Target, a DUF960 domain-containing protein from Listeriaceae: MAKSKLFCHGKRRESHKMPPKYRTRAIDAEIPFEIQDILWQLFTILKQSQKPIDYLHVFELSIEPETQRQTIYHRQEVPAYKKTVHATLTTTKPIHHTIWIIEEADYLMMLFPSDY

Starting minibinder, 69 residues: QNLSRPERMELLLREFRRAYIRLVEAGETGEIPALFREILRLAREAGLDPAEVDRRMVRFADMVIRVPQ

Computed backbone of the complex, before any changes:
């Protein structure tokens, strides 16, 4: 019996490709690219390490008092995930903000809560 | 079909955002006016205020910027 198979036409599931990434104009205007890149990396690491991930990812950015490093607290609710990283920035000063990444079925978007 | 008006609004706008992004990614931005017209037709069929739906669609289209790969 030929196994040809089964041709998998009409798949609903994305297999290996990241959806296209978007950001809001406010993010573009206010957040340095160095920091945006770190947030995308943190999101991507989690997405590659577990399935499923939450629709809403929250990044709370603060400045560590003793080292003046960028502290980033990344969390999602379902499944529960929390991680704090301390990044040494090379081209920018650390900042204080709350930033979201949302994952829709066909795209990702970085935005401020107020953009929602 | 027992969705509230706000729930119907959010479902329609989610459909719009997905379709809008698909057109942008395909380089078919000339089709965006037709997408707006279709969504407004669906809004009226769903008992939603077309002016509010239009404002929300315009806001989304004006706000989003593609992050380069």
């Amino acid at each position: 019996m030929a196994k040809s198979k089964l041709f998998c036409h009409g798949k609903r599931r994305e297999s290996h490709k990241m959806p296209p990434k978007y950001r809001t104009r406010a993010i573009d205007a206010e957040i340095p690219f160095e920091i945006q890149d770190i947030l995308w990396q943190l999101f991507t690491i989690l997405k590659q390490s577990q399935k499923p991930i939450d629709y809403l990812h929250v990044f709370e950015l603060s400045i560590e008092p003793e080292t003046q490093r960028q502290t980033i607290y990344h969390r999602q609710e379902v499944p529960a995930y929390k991680k704090t990283v301390h990044a040494t920035l090379t081209t920018t000063k650390p900042i204080h903000h709350t930033i979201w990444i949302i994952e829709e079925a066909d795209y990702l978007m970085m935005l401020f809560p107020s953009d929602y | 079909q027992n969705l509230s008006r706000p729930e119907r609004m959010e479902l329609l706008l989610r459909e719009f955002r997905r379709a809008y992004i698909r057109l942008v990614e395909a380089g078919e931005t000339g089709e965006i006016p037709a997408l707006f017209r279709e969504i407004l037709r669906l809004a009226r069929e769903a008992g939603l205020d077309p002016a509010e739906v239009d404002r929300r669609m315009v806001r989304f289209a004006d706000m989003v910027i593609r992050v380069p790969q």

The site spans the target's K21–T24 strand, neighboring P20, R25 and D28, and a patch including E104, D106, Y107, M109 and D115. The binder pairs a short strand with the target's and adds contacts from helices 1 and 3. All structures and binding outcomes here come from computation, not measurement. Each step edits the incumbent, the best binder so far.

## Step 1: R59L + R66F

R59L + R66F is predicted to impair binding severely. In the incumbent, helix 3's R59 hydrogen-bonds to the backbone of target D115, which leucine's side chain cannot do, and strand residue R66 lies against target P20 and Y22. The variant has no reliable placement, and the edits cannot be separated.

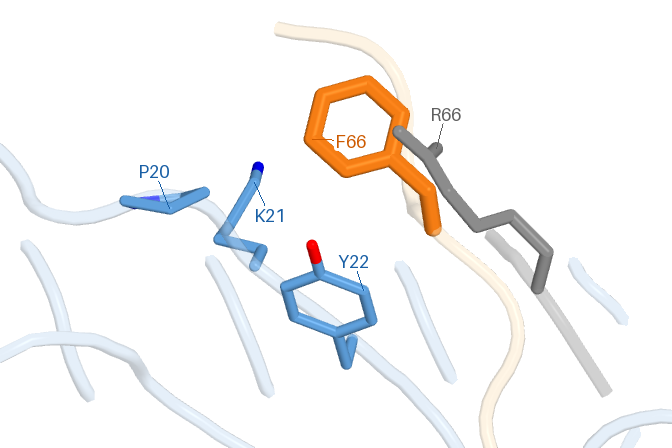
R66F near target P20, K21 and Y22, with the old side chain gray, the new one orange and target residues blue. These views use one predicted model apiece and draw its polar contacts as dashes; the text goes by what most predictions agree on, which may be fewer bonds.

## Step 2: E25D

E25D is computed to be strongly unfavorable. From helix 1, E25 touches target P20 and hydrogen-bonds to target Y22. Aspartate keeps the charge but is one carbon shorter, and no dependable pose emerges, suggesting that reach matters.

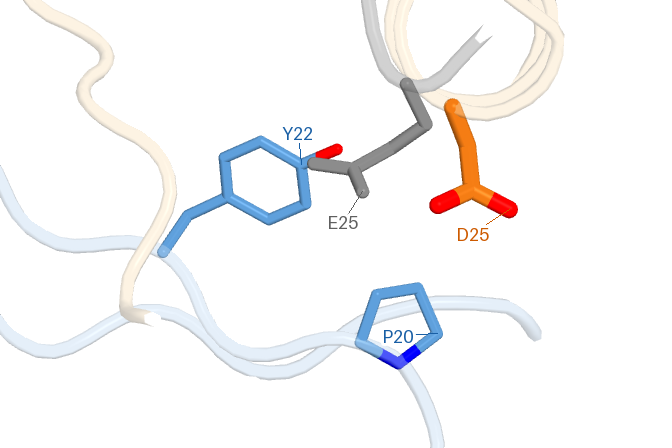
E25D beside target P20 and Y22.

## Step 3: D62N + V64F

With D62N + V64F, the modelled interface deteriorates sharply. D62 bonds to target R25 through its backbone, while strand residue V64 meets target Y22 and M109. Lost charge or aromatic bulk could be responsible, but the variant's pose is too uncertain to tell.

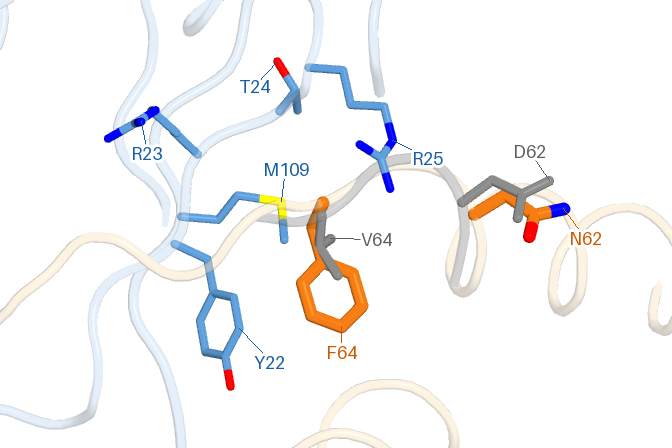
D62N and V64F with target Y22, R23, T24, R25 and M109.

## Step 4: R18Y + R66M

For R18Y + R66M, the predicted effect is strongly negative. Tyrosine cannot replace the salt bridge from helix 1's R18 to target D106, and methionine removes the charge beside target P20 and Y22. No trustworthy pose remains to apportion the loss.

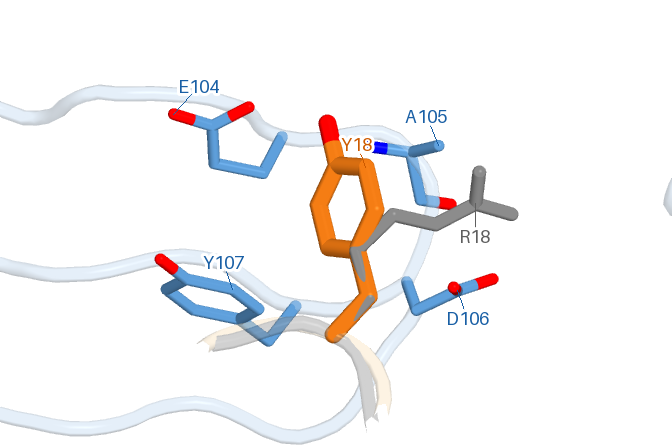
R18Y overlaid on the incumbent's pose, near target E104, D106 and Y107.

## Step 5: R18K + V64W

R18K + V64W is predicted to impair binding. K18 stays positive but trades the salt bridge with target D106 for simple contact with target E104. W64 retains valine's partners, target Y22 and M109. New contacts from binder E10 and R14 to target Y116 and Y55 apparently do not compensate.

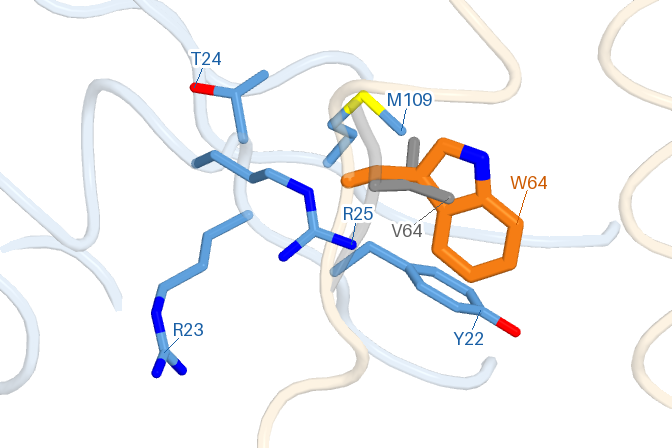
V64W among target Y22, R23, T24, R25 and M109.

## Step 6: A61V + V67A

The modelled interface improves with A61V + V67A, and this variant becomes the incumbent. Position 61, in helix 3, has no persistent target contact before or after. Loop residue A67 keeps valine's backbone bond to target K21 and its contacts with target K21–R23. Binder P68 and Q69 gain hydrogen bonds to target K21, so a smaller residue 67 may let the tail settle, though neither edit is isolated.

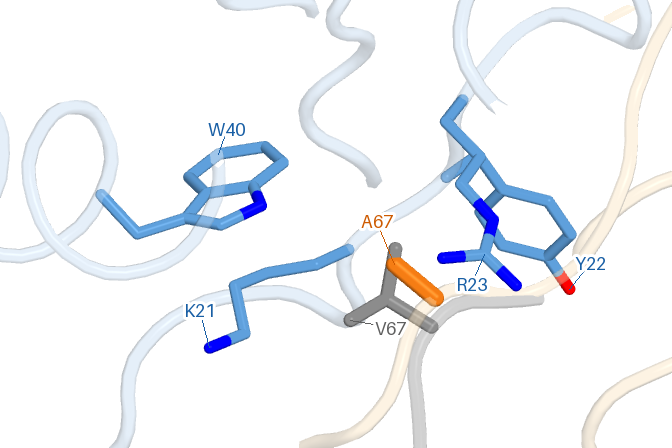
V67A with target K21, Y22, R23 and W40.

## Step 7: M63Q

M63Q is computed to be favorable and is carried forward. At the end of helix 3, glutamine preserves contact with target T24 and the backbone bond to target R25. Where methionine merely touched target D115, the amide hydrogen-bonds to its backbone, a plausible source of the gain. Binder E10 and R14 also engage target Y116 and Y55, while F60 leaves target Y107 and V64 leaves target M109.

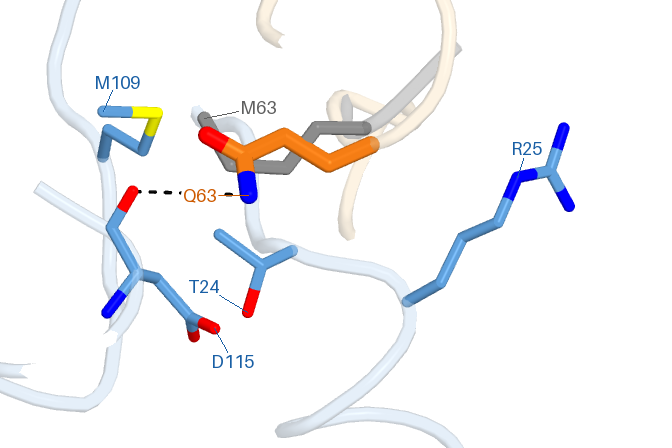
M63Q near target T24, R25, M109 and D115.

## Step 8: I21M + R66I

The predicted effect of I21M + R66I is negative and large. In helix 1, M21 keeps isoleucine's contacts with target Y22 and Y107, but the short, branched I66 only grazes Y22. The binder shifts, losing hydrogen bonds from Q63 to target D115 and from A67 to target K21.

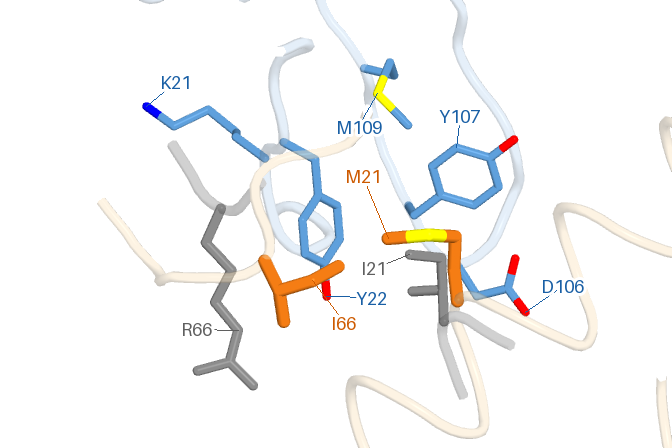
I21M and R66I with target K21, Y22, D106, Y107 and M109.

## Step 9: E25F + R66W

E25F + R66W is computed to be highly unfavorable. Both original residues touch target Y22, and phenylalanine cannot reproduce E25's hydrogen bond to it. The large rings may crowd this surface, but no credible pose is available to check.

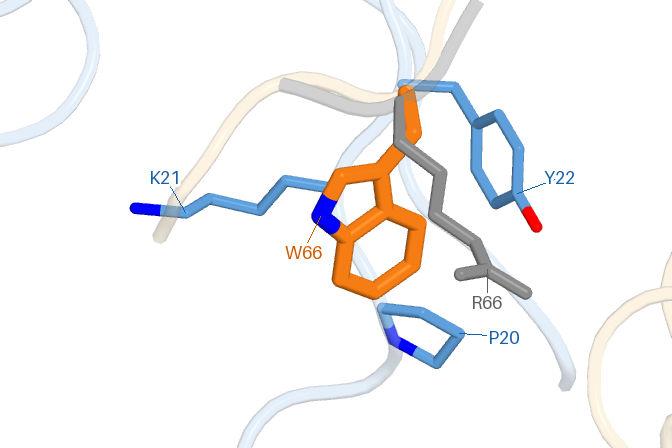
R66W overlaid on the incumbent's pose, by target P20, K21 and Y22.

## Step 10: R18E + R59Y

Under R18E + R59Y, the modelled interface deteriorates. E18 replaces a salt bridge with a negative charge close to target E104 and D106, which probably repel it. R59 had hydrogen-bonded along the backbone of target S114, D115 and Y116; tyrosine retains only the D115 bond.

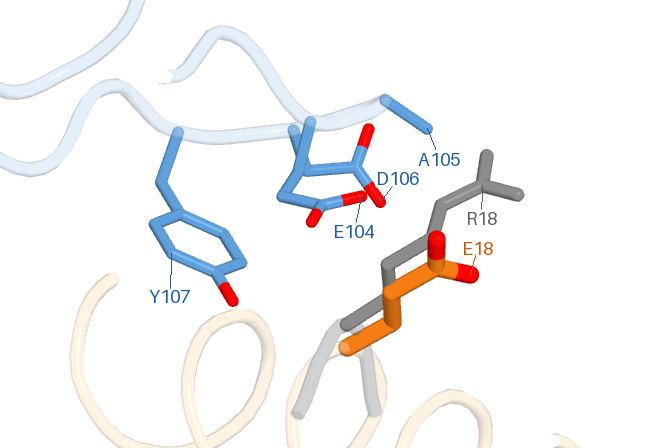
R18E facing target E104, D106 and Y107.

## Step 11: R17V + Q69K

R17V + Q69K is predicted to impair binding greatly, leaving the pose unresolved. From helix 1, R17 touches target Y107 and hydrogen-bonds to target Y116, a job for which valine lacks length and polarity. Terminal Q69 bonds to target K21, where lysine would bring like charges together. Either edit could contribute.

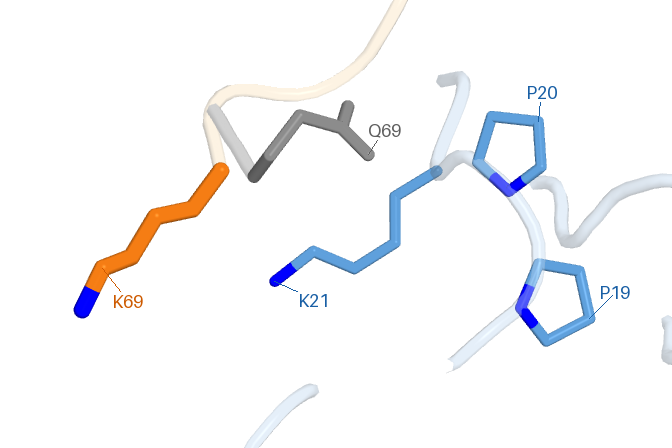
Q69K overlaid on the incumbent's pose, near target P19, P20 and K21.

## Step 12: Q69M

Q69M alone has a strongly negative predicted effect. Methionine only brushes target K21, and the hydrogen bonds to it from both Q69 and binder P68 disappear. P68 now meets target F33, suggesting that the amide had helped position the tail.

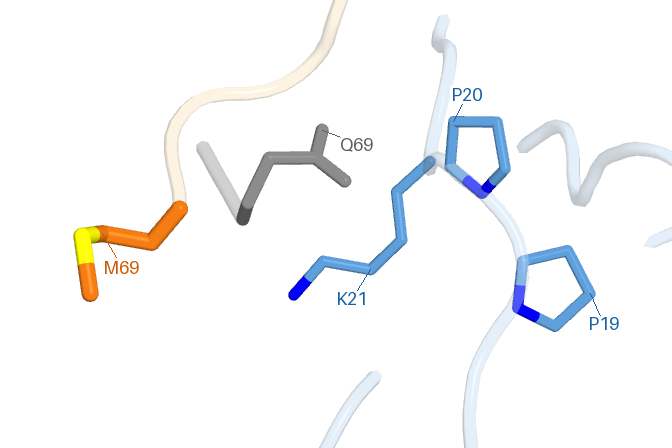
Q69M beside target P19, P20 and K21.

## Step 13: R66F

With R66F by itself, the modelled interface deteriorates markedly. Phenylalanine still touches target Y22, but binder A67 loses its backbone bond to target K21, and Q63 leaves target T24. Arginine may help keep the strand aligned, and its loss could account for part of the earlier paired results.

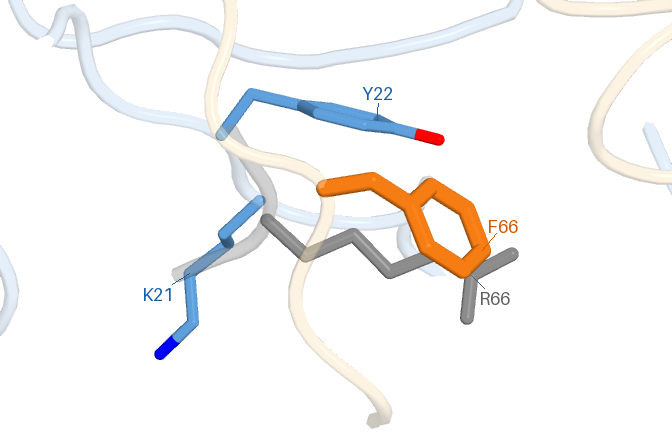
R66F against target K21 and Y22.

## Step 14: V64S + I65V

V64S + I65V is computed to be unfavorable. Small, polar S64 scarcely reaches target Y22. V65 keeps the backbone pairing with target R23 and contact with R25, but loses isoleucine's packing against target R23 and D28. Trimming both strand residues probably leaves too little surface buried.

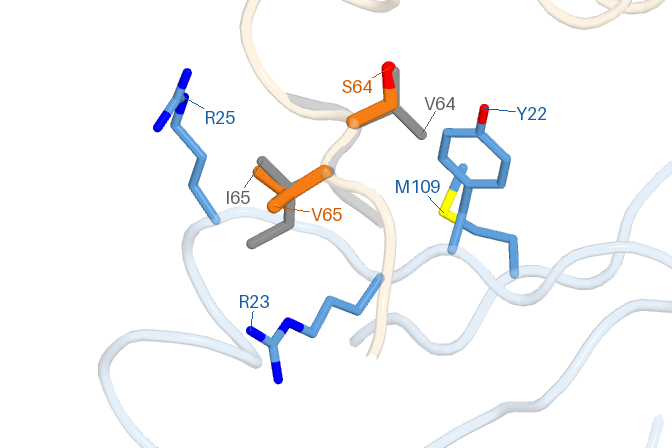
V64S and I65V, with the incumbent overlaid on the new pose, near target Y22, R23, R25 and M109.

## Step 15: R14F + I65M

The predicted effect of R14F + I65M is negative. In helix 1, F14 touches target E104 but forfeits arginine's salt bridge to it and its contact with target Y55. M65 keeps the backbone bond to target R23 without packing against it. Binder E10 and R17 also lose their hydrogen bonds to target Y116.

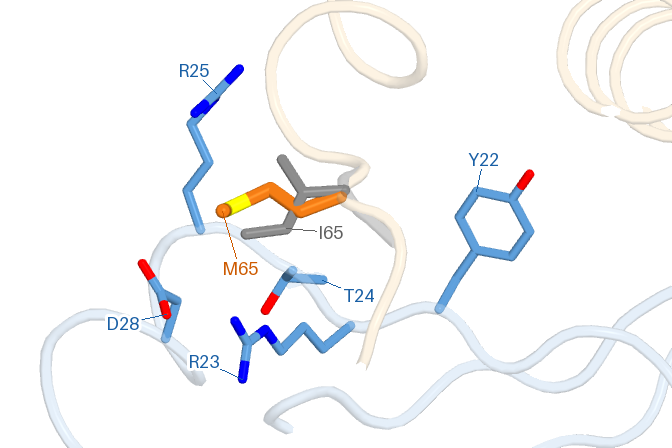
I65M with target Y22, R23, T24, R25 and D28.

## Step 16: E10L + V64I

E10L + V64I leaves predicted binding essentially unchanged, so the incumbent stays. In helix 1, L10 gives up glutamate's hydrogen bond to target Y116, while I64 reaches target M109 as well as Y22. Binder Q63 loses its bond to target D115. Gains and losses may cancel.

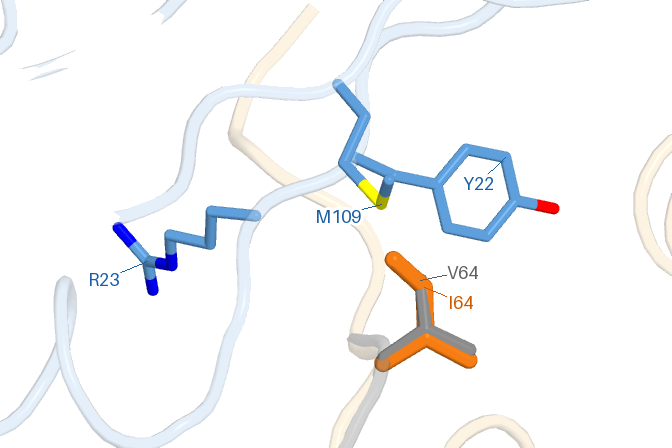
V64I near target Y22, R23 and M109.

## Step 17: V64L + A67G

V64L + A67G is predicted to improve binding and becomes the incumbent. Leucine spans target Y22 and M109, an aromatic and nonpolar surface suited to it. G67 sheds alanine's packing but keeps the backbone bond to target K21, although binder P68 and Q69 lose their backbone bonds to that residue. Isoleucine also reached M109 with no net gain, so that contact alone does not explain the result, and neither edit is isolated.

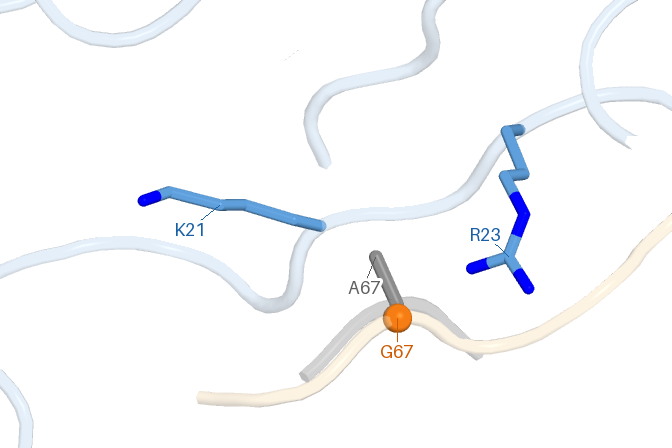
A67G, with the previous incumbent overlaid on the new pose, beside target K21 and R23.

## What the predictions favor

The best design overall: QNLSRPERMELLLREFRRAYIRLVEAGETGEIPALFREILRLAREAGLDPAEVDRRMVRFVDQLIRGPQ

It carries A61V + M63Q + V64L + V67G, has a confidently modelled interface, and is predicted to bind far better than the start.

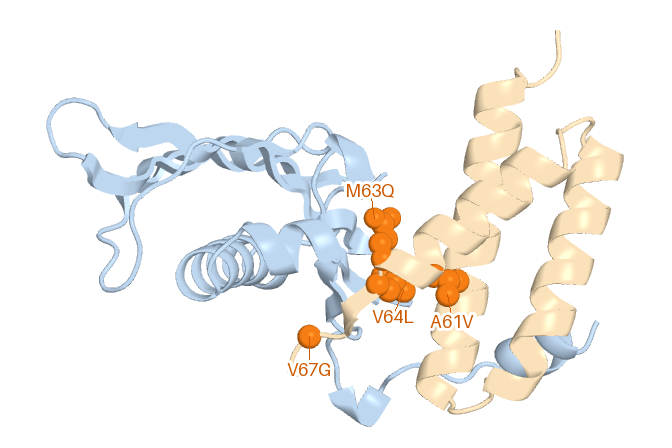
The final complex, with the target pale blue, the binder pale orange and side chains differing from the start as orange spheres.

The predictions favor backbone pairing from binder positions 63, 65 and 67 to target R25, R23 and K21. Along this stretch they favor glutamine at 63 to reach the target's D115 backbone, a medium aliphatic residue at 64 over target Y22 and M109, isoleucine at 65, arginine at 66 and a small residue at 67.

On helix 1, binder R14, R18 and R22 supply positive charge for target E104 and D106, while R17 and I21 meet the target's tyrosines. Binder E25 provides a long polar side chain for target Y22, and R59 donates hydrogen bonds to the target's C-terminal backbone.

The clearest things to avoid, each computed to be costly alone, are shortening binder E25 to aspartate, phenylalanine at 66 and methionine at 69. Paired edits argue more tentatively against other hydrophobic residues at 66, aromatics or serine at 64, and negative charge facing target E104 and D106.